# Designing a nanobody against a LysR family transcriptional regulator

Our target was a LysR family transcriptional regulator from Pseudomonadota, or possibly just one domain of it.

Target sequence: MKMDPDWDLYRSFLAVLDEGSLSGAARALGLAQPTIGRHVDALEQALGLELFTRSQHGLAPTDAALELRPYAQSL

Starting nanobody, numbered sequentially like the target: QVQLQESGGGLVQPGGSLRLSCAASGSISDFISTGWYRQPPGKQREWVATIIGEDFLIYADSVKGRFAISRDNAKNTVYLQMNDLKPEDTAVYYCNAVVNGRLSWGQGTQVTVSS

The two are predicted to dock like this:
Amino acid sequence: MKMDPDWDLYRSFLAVLDEGSLSGAARALGLAQPTIGRHVDALEQALGLELFTRSQHGLAPTDAALELRPYAQSL
Amino acid sequence: QVQLQESGGGLVQPGGSLRLSCAASGSISDFISTGWYRQPPGKQREWVATIIGEDFLIYADSVKGRFAISRDNAKNTVYLQMNDLKPEDTAVYYCNAVVNGRLSWGQGTQVTVSS
């Protein structure tokens, strides 16, 4: 049984980190914004980590998200 | 469904060490992620450290270099070794784990760092 979530989830996570918003990540990946949102939520659930805090101005990364970035990039 | 039980908390002087244990009721070899959080007095719970899979370790900046998370699959236990403890490390420490898409929490163990 493999421990890692689907690579699609990590790809969406990295796009949100890079773009600073769900909508920016959606444009960068050619996906619908709700799909990006579901990927981030699924990754958070799979890892038991809060990766972004929500605001009306977009998503801000948590310390855990910044520490996870190198792992996600190596995939 | 998975039960987690922390132990190893206590009173320790600044500069001292403690090792916390998080014993699981099921095999931890299937855990996707396990981690430690703490709730200081009067503050919100904050993330401390996480193991993803067997060996990818991440730490909050405030504990890097002082704390070490590890797991022992044979004992179904996750550990948090805490060295060079400071008064600001005083908190209730909780472990958590994700199994089959469900997050489970322990009941917590008190760590108090005081002269």

Every structure and every effect on binding described here was predicted by computer rather than measured.

## 1. D30Y+I32V+V98I

The first variant, D30Y+I32V+V98I, underperformed the starting design in silico. In the nanobody's CDR1, D30 had made no lasting contact and I32 had only grazed the target's A46 and L47, while V98 in CDR3 had rested against that same pair. The variant could not be placed reliably on the target, so we could not tell which mutation was responsible.

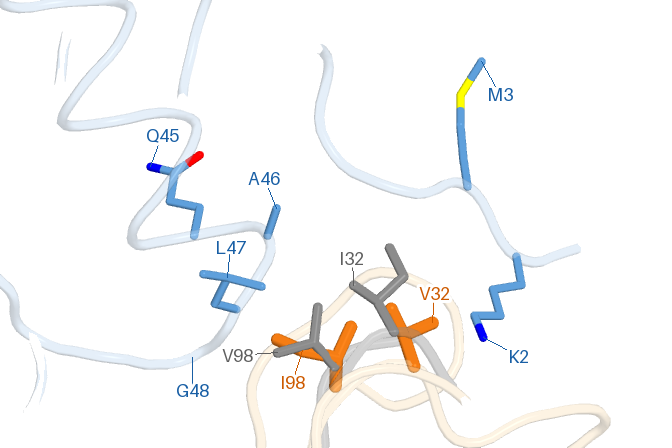
V98I and I32V near the target's A46 and L47, with old side chains in gray, new ones in orange and target residues in blue. Here and below, any dashes link polar atoms that lie close in one sampled model; the description keeps to bonds found in a majority of the models.

## 2. D30E+G53S+I58T

For D30E+G53S+I58T, the predicted effect was strongly negative. Of these nanobody residues, only I58 in CDR2 had held a persistent contact, lying against the target's E67. Threonine is smaller and more polar than isoleucine, which made it a plausible suspect. But with no dependable model of the complex, and three mutations at once, that remained a guess.

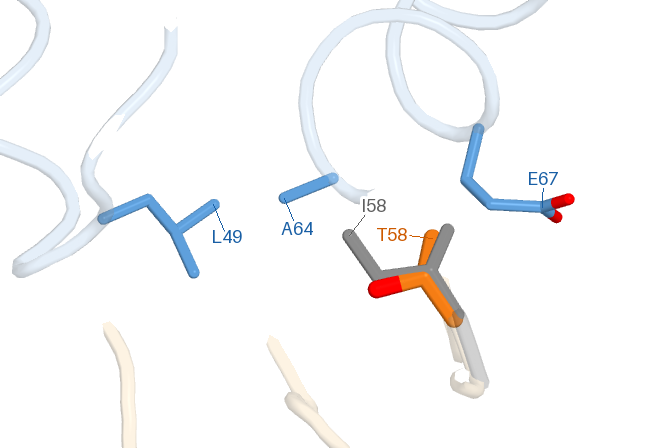
I58T near the target's L49, A64 and E67, with the variant laid onto the earlier design's pose.

## 3. F56D

F56D was predicted to destabilize the complex severely. The nanobody's F56, in CDR2, had leaned on Y71 in a target helix, and with aspartate there, no credible binding arrangement emerged. A short, charged side chain is costly to strip of water and offers a tyrosine ring little nonpolar surface, so this position probably needed something hydrophobic.

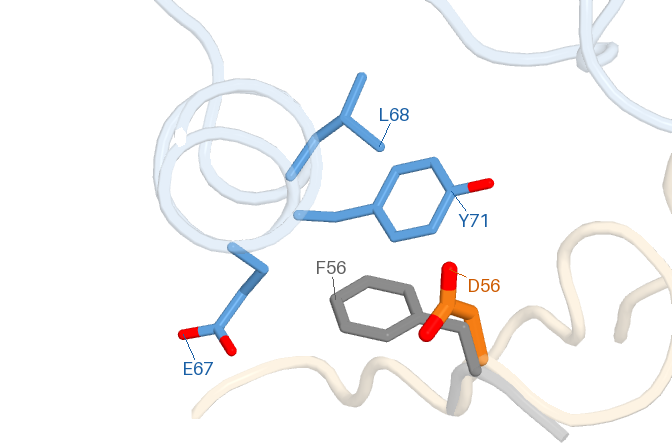
F56D near the target's E67, L68 and Y71, with the variant superimposed on the earlier design's pose.

## 4. D30F+T50P+G101L

The variant D30F+T50P+G101L also underperformed badly in silico. The nanobody's D30 and G101 had had no regular partner, whereas T50 in CDR2 had sat against the target's loop residue L49. Proline removes a backbone NH and restricts the chain, so it may have distorted that part of the nanobody. The variant's placement was too uncertain to check this idea.

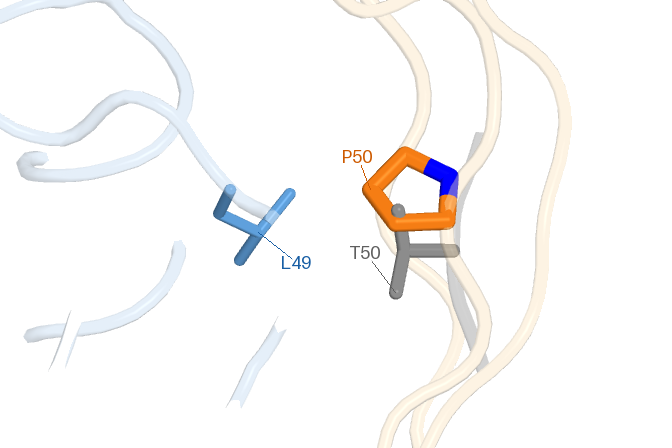
T50P beside the target's L49.

## 5. V98T

V98T was predicted to stabilize the complex. In CDR3, valine had made nonpolar contact with the target's A46 and L47. Threonine gave up the L47 contact, stayed against A46 and added a hydrogen bond to the A46 backbone.

Notice that threonine has nearly the shape of valine, with a hydroxyl replacing a methyl. Here a target helix ends, and helix ends often leave backbone carbonyls available, which probably explained the gain. This became the best design so far.

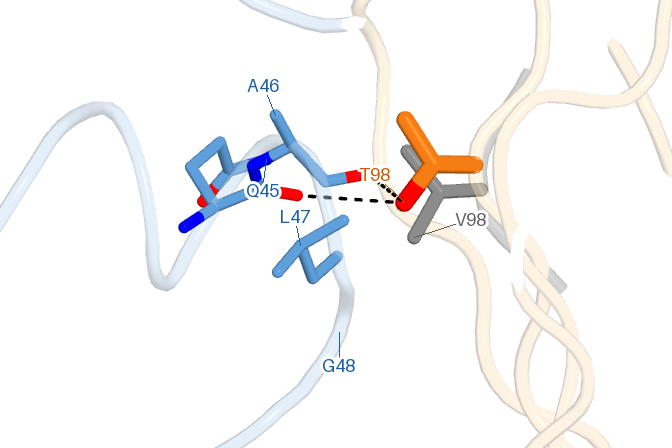
V98T beside the target's Q45, A46, L47 and G48.

## 6. I32E+Y59T+V99A

Adding I32E+Y59T+V99A gave a variant that outperformed the best design so far in silico. The nanobody's I32 had only brushed the target's P5 and A46, while the new glutamate settled against M3. Position 59 in CDR2 still just skimmed the target's E67, and position 99 in CDR3 stayed out of contact.

Next door to the glutamate, the nanobody's S33 gained a hydrogen bond to the target's A46 backbone. Perhaps CDR1 had found a better seat, though no single mutation could be credited. All three were carried forward.

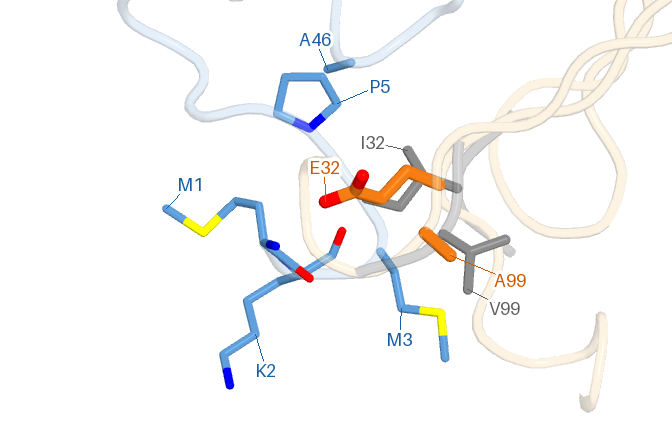
I32E and V99A with the target's M1, K2, M3, P5 and A46.

## 7. T98L

With T98L, the predicted effect was large and negative. By now the nanobody's T98 was hydrogen bonded to the backbone of both Q45 and A46 on the target. Leucine still touched A46, but its side chain could make neither bond.

The losses spread: the nanobody's S33 and N96 lost their bonds to the target's A46 and G48, respectively, and its I52 came away from the target's L47. Together with V98T, this suggested that the site favored a compact side chain with a hydroxyl.

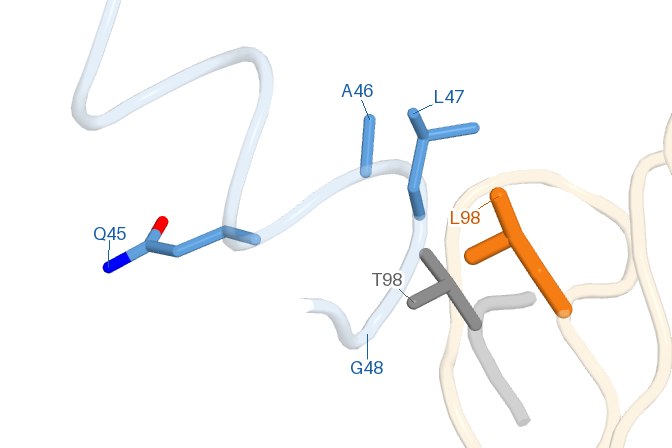
T98L beside the target's Q45, A46, L47 and G48.

## 8. S33M

S33M was predicted to destabilize the complex substantially. This CDR1 serine had been hydrogen bonded to the backbone of the target's A46 and L47, while also resting on L47. Methionine kept only the nonpolar contact, and the nanobody's T98 lost both its bond to the target's Q45 and its packing against A46. Once again, a larger hydrophobic residue seemed a poor substitute for a small hydroxyl at this helix end.

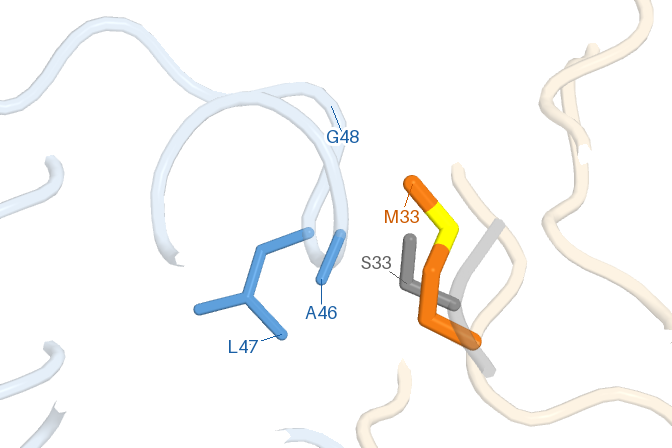
S33M beside the target's A46, L47 and G48.

## 9. R102A

R102A underperformed the best design so far in silico. The arginine, in CDR3, had made only glancing contact with the target's Q45, and alanine made none that lasted. The nanobody's S33 also lost its bond to the target's A46. So faint a direct contact hardly explained the result, although arginine may have helped to position the loop.

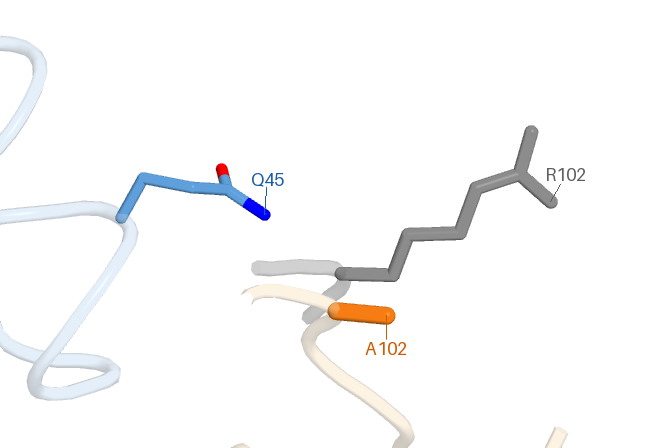
R102A near the target's Q45.

## 10. D30N+F31Y+T50W

The predicted effect of D30N+F31Y+T50W was negative. Both CDR1 positions stayed clear of the target. The nanobody's T50 had by now been only lightly touching the target's L47 and L49, whereas tryptophan lay against L49 and hydrogen bonded to the L47 backbone. The nanobody's I52 also reached the target's L68.

So why the decline? The nanobody's S33 and T98 lost their bonds to the target's A46 and Q45, respectively, and its framework D61 came near the target's D63, another negative charge. The bulky ring may have shifted the interface, but it was not tested alone.

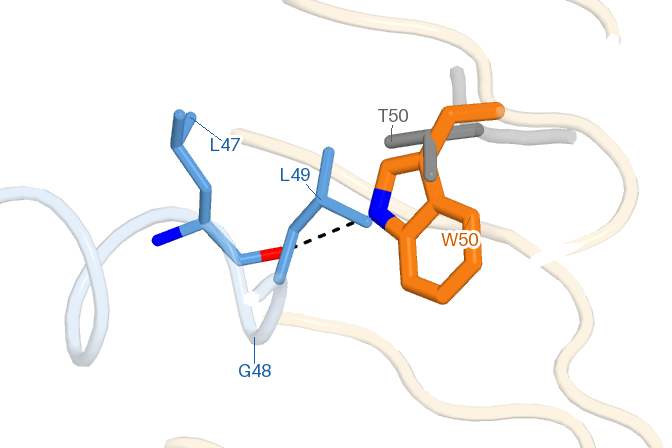
T50W beside the target's L47, G48 and L49.

## 11. L103N

L103N was predicted to destabilize the complex. This CDR3 leucine had covered the target's G48, which asparagine scarcely reached. Hydrogen bonds also disappeared from the nanobody's S33, N96 and T98 to the target's A46, G48 and Q45, respectively. Glycine has no side chain, so it leaves backbone exposed for a partner to lie against. Leucine may have done just that, steadying the bonds around it.

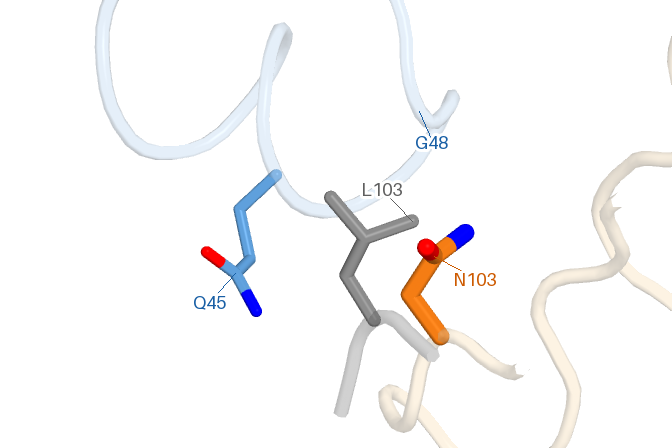
L103N near the target's Q45 and G48.

## 12. S29V+E32N+R102P

In silico, S29V+E32N+R102P underperformed the best design so far. Position 29 in CDR1 engaged the target neither before nor after. Asparagine at 32 gave up the contact with the target's M3 and only grazed A46, and proline at 102 lost the faint touch on the target's Q45.

The nanobody's S33 and T98 again lost their bonds to the target's A46 and Q45. Since replacing R102 alone had already been unfavorable, we could not pin this on the loss of the glutamate.

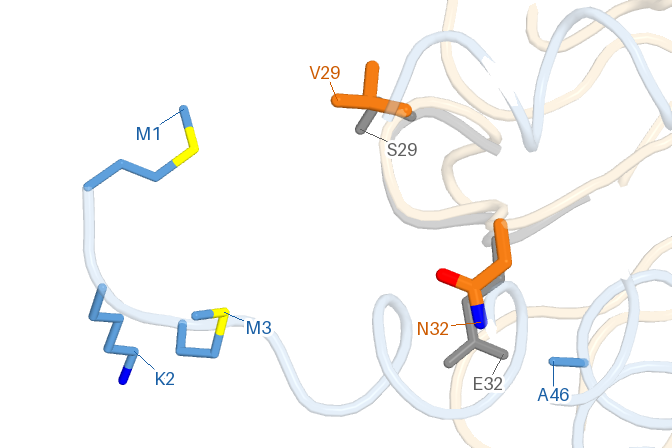
E32N and S29V with the target's M1, K2, M3 and A46.

## 13. F56I

For F56I, the predicted effect was positive. Like phenylalanine, isoleucine rested on the target's Y71, and the nanobody's nearby I58 now reached the target's L68 as well. So an aromatic ring was not required here. A more compact hydrophobic side chain may have let CDR2 fit better against the helix. This variant became the best design so far.

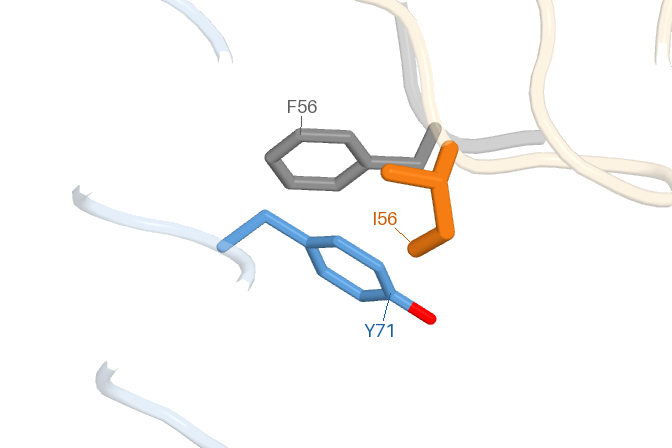
F56I beside the target's Y71.

## 14. T50M+I56M+L103E

T50M+I56M+L103E was predicted to destabilize the complex greatly. In the nanobody, T50 had skimmed the target's L47 and L49, I56 had met Y71, and L103 had covered G48. The variant gave no trustworthy arrangement from which to read new contacts. A charge in place of L103 was a reasonable suspect, given L103N, but either flexible methionine could have contributed.

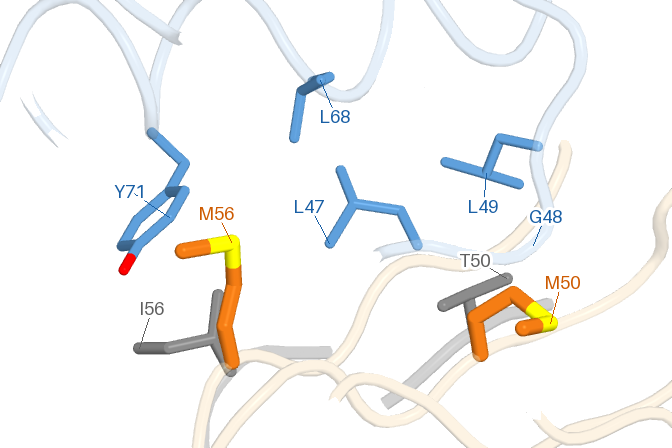
I56M and T50M near the target's L47, L49 and Y71, with the variant laid onto the earlier design's pose.

## 15. I58L

I58L left the predicted binding essentially unchanged. The nanobody's isoleucine had lain against the target's E67 and L68, and leucine retained only L68. The framework residue Y37 also lost its hydrogen bond to the target's G48 backbone. Those losses carried no evident cost, which the contacts did not explain, although the swap did preserve size and hydrophobicity. Isoleucine stayed in the design.

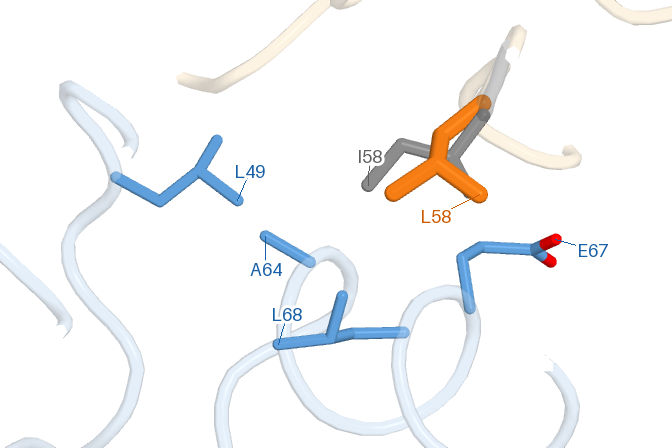
I58L near the target's L49, A64, E67 and L68.

## 16. I58S

With I58S, the variant underperformed in silico by a wide margin. Where the nanobody's isoleucine had spanned the target's E67 and L68, serine left us without a reliable model of the complex. Since leucine had been tolerated, the likely requirement was nonpolar bulk. A small hydroxyl residue, so useful at the helix end, apparently could not cover this helix face.

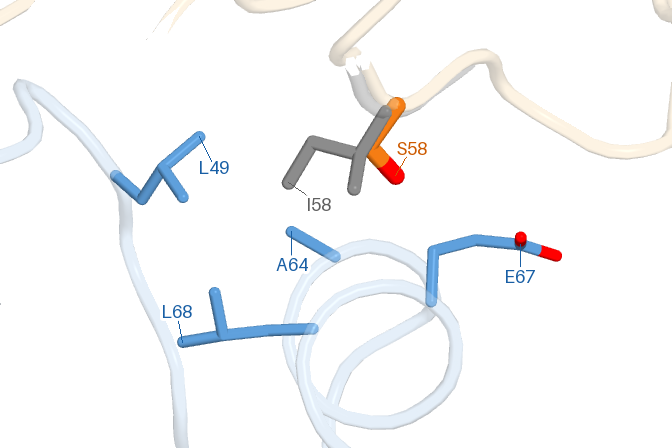
I58S near the target's L49, A64, E67 and L68, with the variant overlaid on the earlier design's pose.

## 17. G101P

G101P had a negative predicted effect. The backbone of this CDR3 glycine had been hydrogen bonded to the target's Q45, and proline kept such a bond. The losses lay elsewhere: the nanobody's S33 and T98 lost their bonds to the target's A46 and Q45, and its L103 lifted off the target's G48. Proline allows far fewer backbone shapes than glycine, so it may have bent the loop unfavorably.

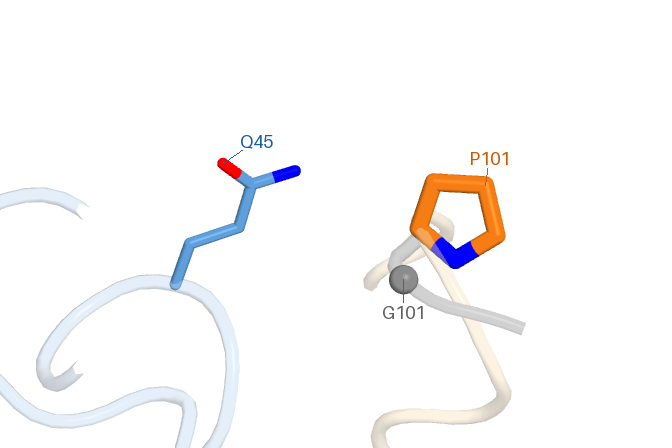
G101P beside the target's Q45.

## 18. I56L

I56L performed about as well in silico as the best design so far. Leucine maintained the contact with the target's Y71, though the nanobody's I52 lost its own contact with that tyrosine and its I58 left the target's L68. This cautioned against attributing the earlier F56I gain to the L68 contact alone. Either branched aliphatic residue seemed to suit position 56, and isoleucine was retained.

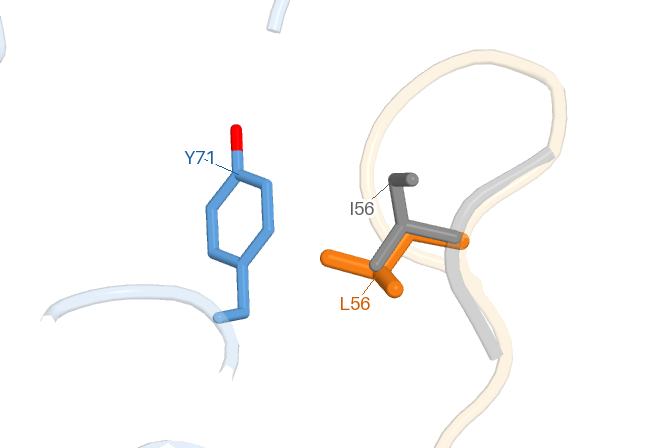
I56L beside the target's Y71.

## 19. L103S

L103S was predicted to destabilize the complex. The nanobody's leucine had rested on the target's G48, while serine held no persistent contact. The nanobody's S33 and N96 lost their bonds to the target's A46 and G48, and its I52 slipped off the target's Y71. As with asparagine, a shorter polar residue seemed unable to give the support that leucine had provided.

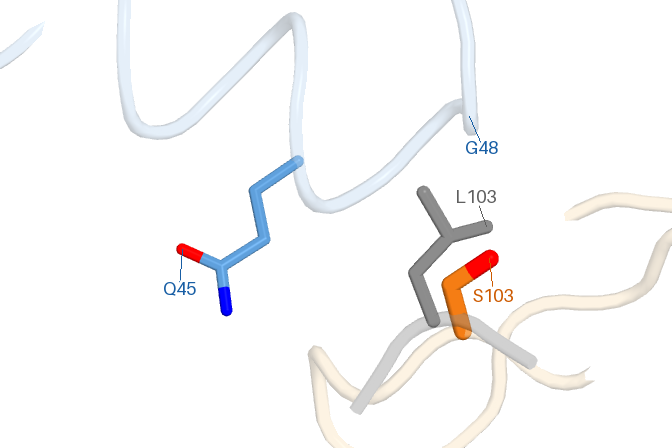
L103S near the target's Q45 and G48.

## The best design and what the target favored

The best design overall came from variant 13 and carried I32E+F56I+Y59T+V98T+V99A. It far outperformed the starting nanobody in silico, and its interface was predicted with confidence.

Final sequence: QVQLQESGGGLVQPGGSLRLSCAASGSISDFESTGWYRQPPGKQREWVATIIGEDILITADSVKGRFAISRDNAKNTVYLQMNDLKPEDTAVYYCNATANGRLSWGQGTQVTVSS

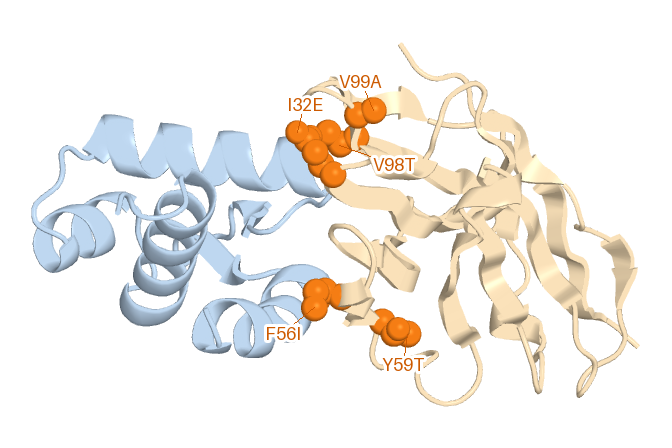
The whole final complex, with the target in pale blue, the nanobody in pale orange and the side chains that differ from the start as orange spheres.

So what did this target want? At its helix end and loop, from Q45 to G48, the predictions favored hydrogen bonds to the backbone. The nanobody supplied them through S33 and T98, supported by Y37, N96 and the backbone of G101. Small hydroxyl side chains suited positions 33 and 98, and leucine at 103 covered the target's G48.

Along the target's helix from D63 to Y71, the predictions favored nonpolar cover, with isoleucine or leucine at nanobody positions 56 and 58. The nanobody's I52 bridged the target's L47 and Y71, and its framework W47 lay across the target's L49, D63, A64 and E67. The target's E67 also formed a salt bridge with the nanobody's K64, while sitting near the like charge of the nanobody's D61. None of these last four nanobody residues was mutated, so their importance was inferred from contacts alone.

The predictions argued against large hydrophobic residues at nanobody positions 33 and 98, against short polar or charged residues at 56, 58 and 103, and against proline at 101 or trimming R102 to alanine. Every variant that changed T50 also fared worse, though always alongside other mutations. Above all, the predictions favored designs that kept the hydrogen bonds at the target's helix end together with hydrophobic cover on the neighboring helix.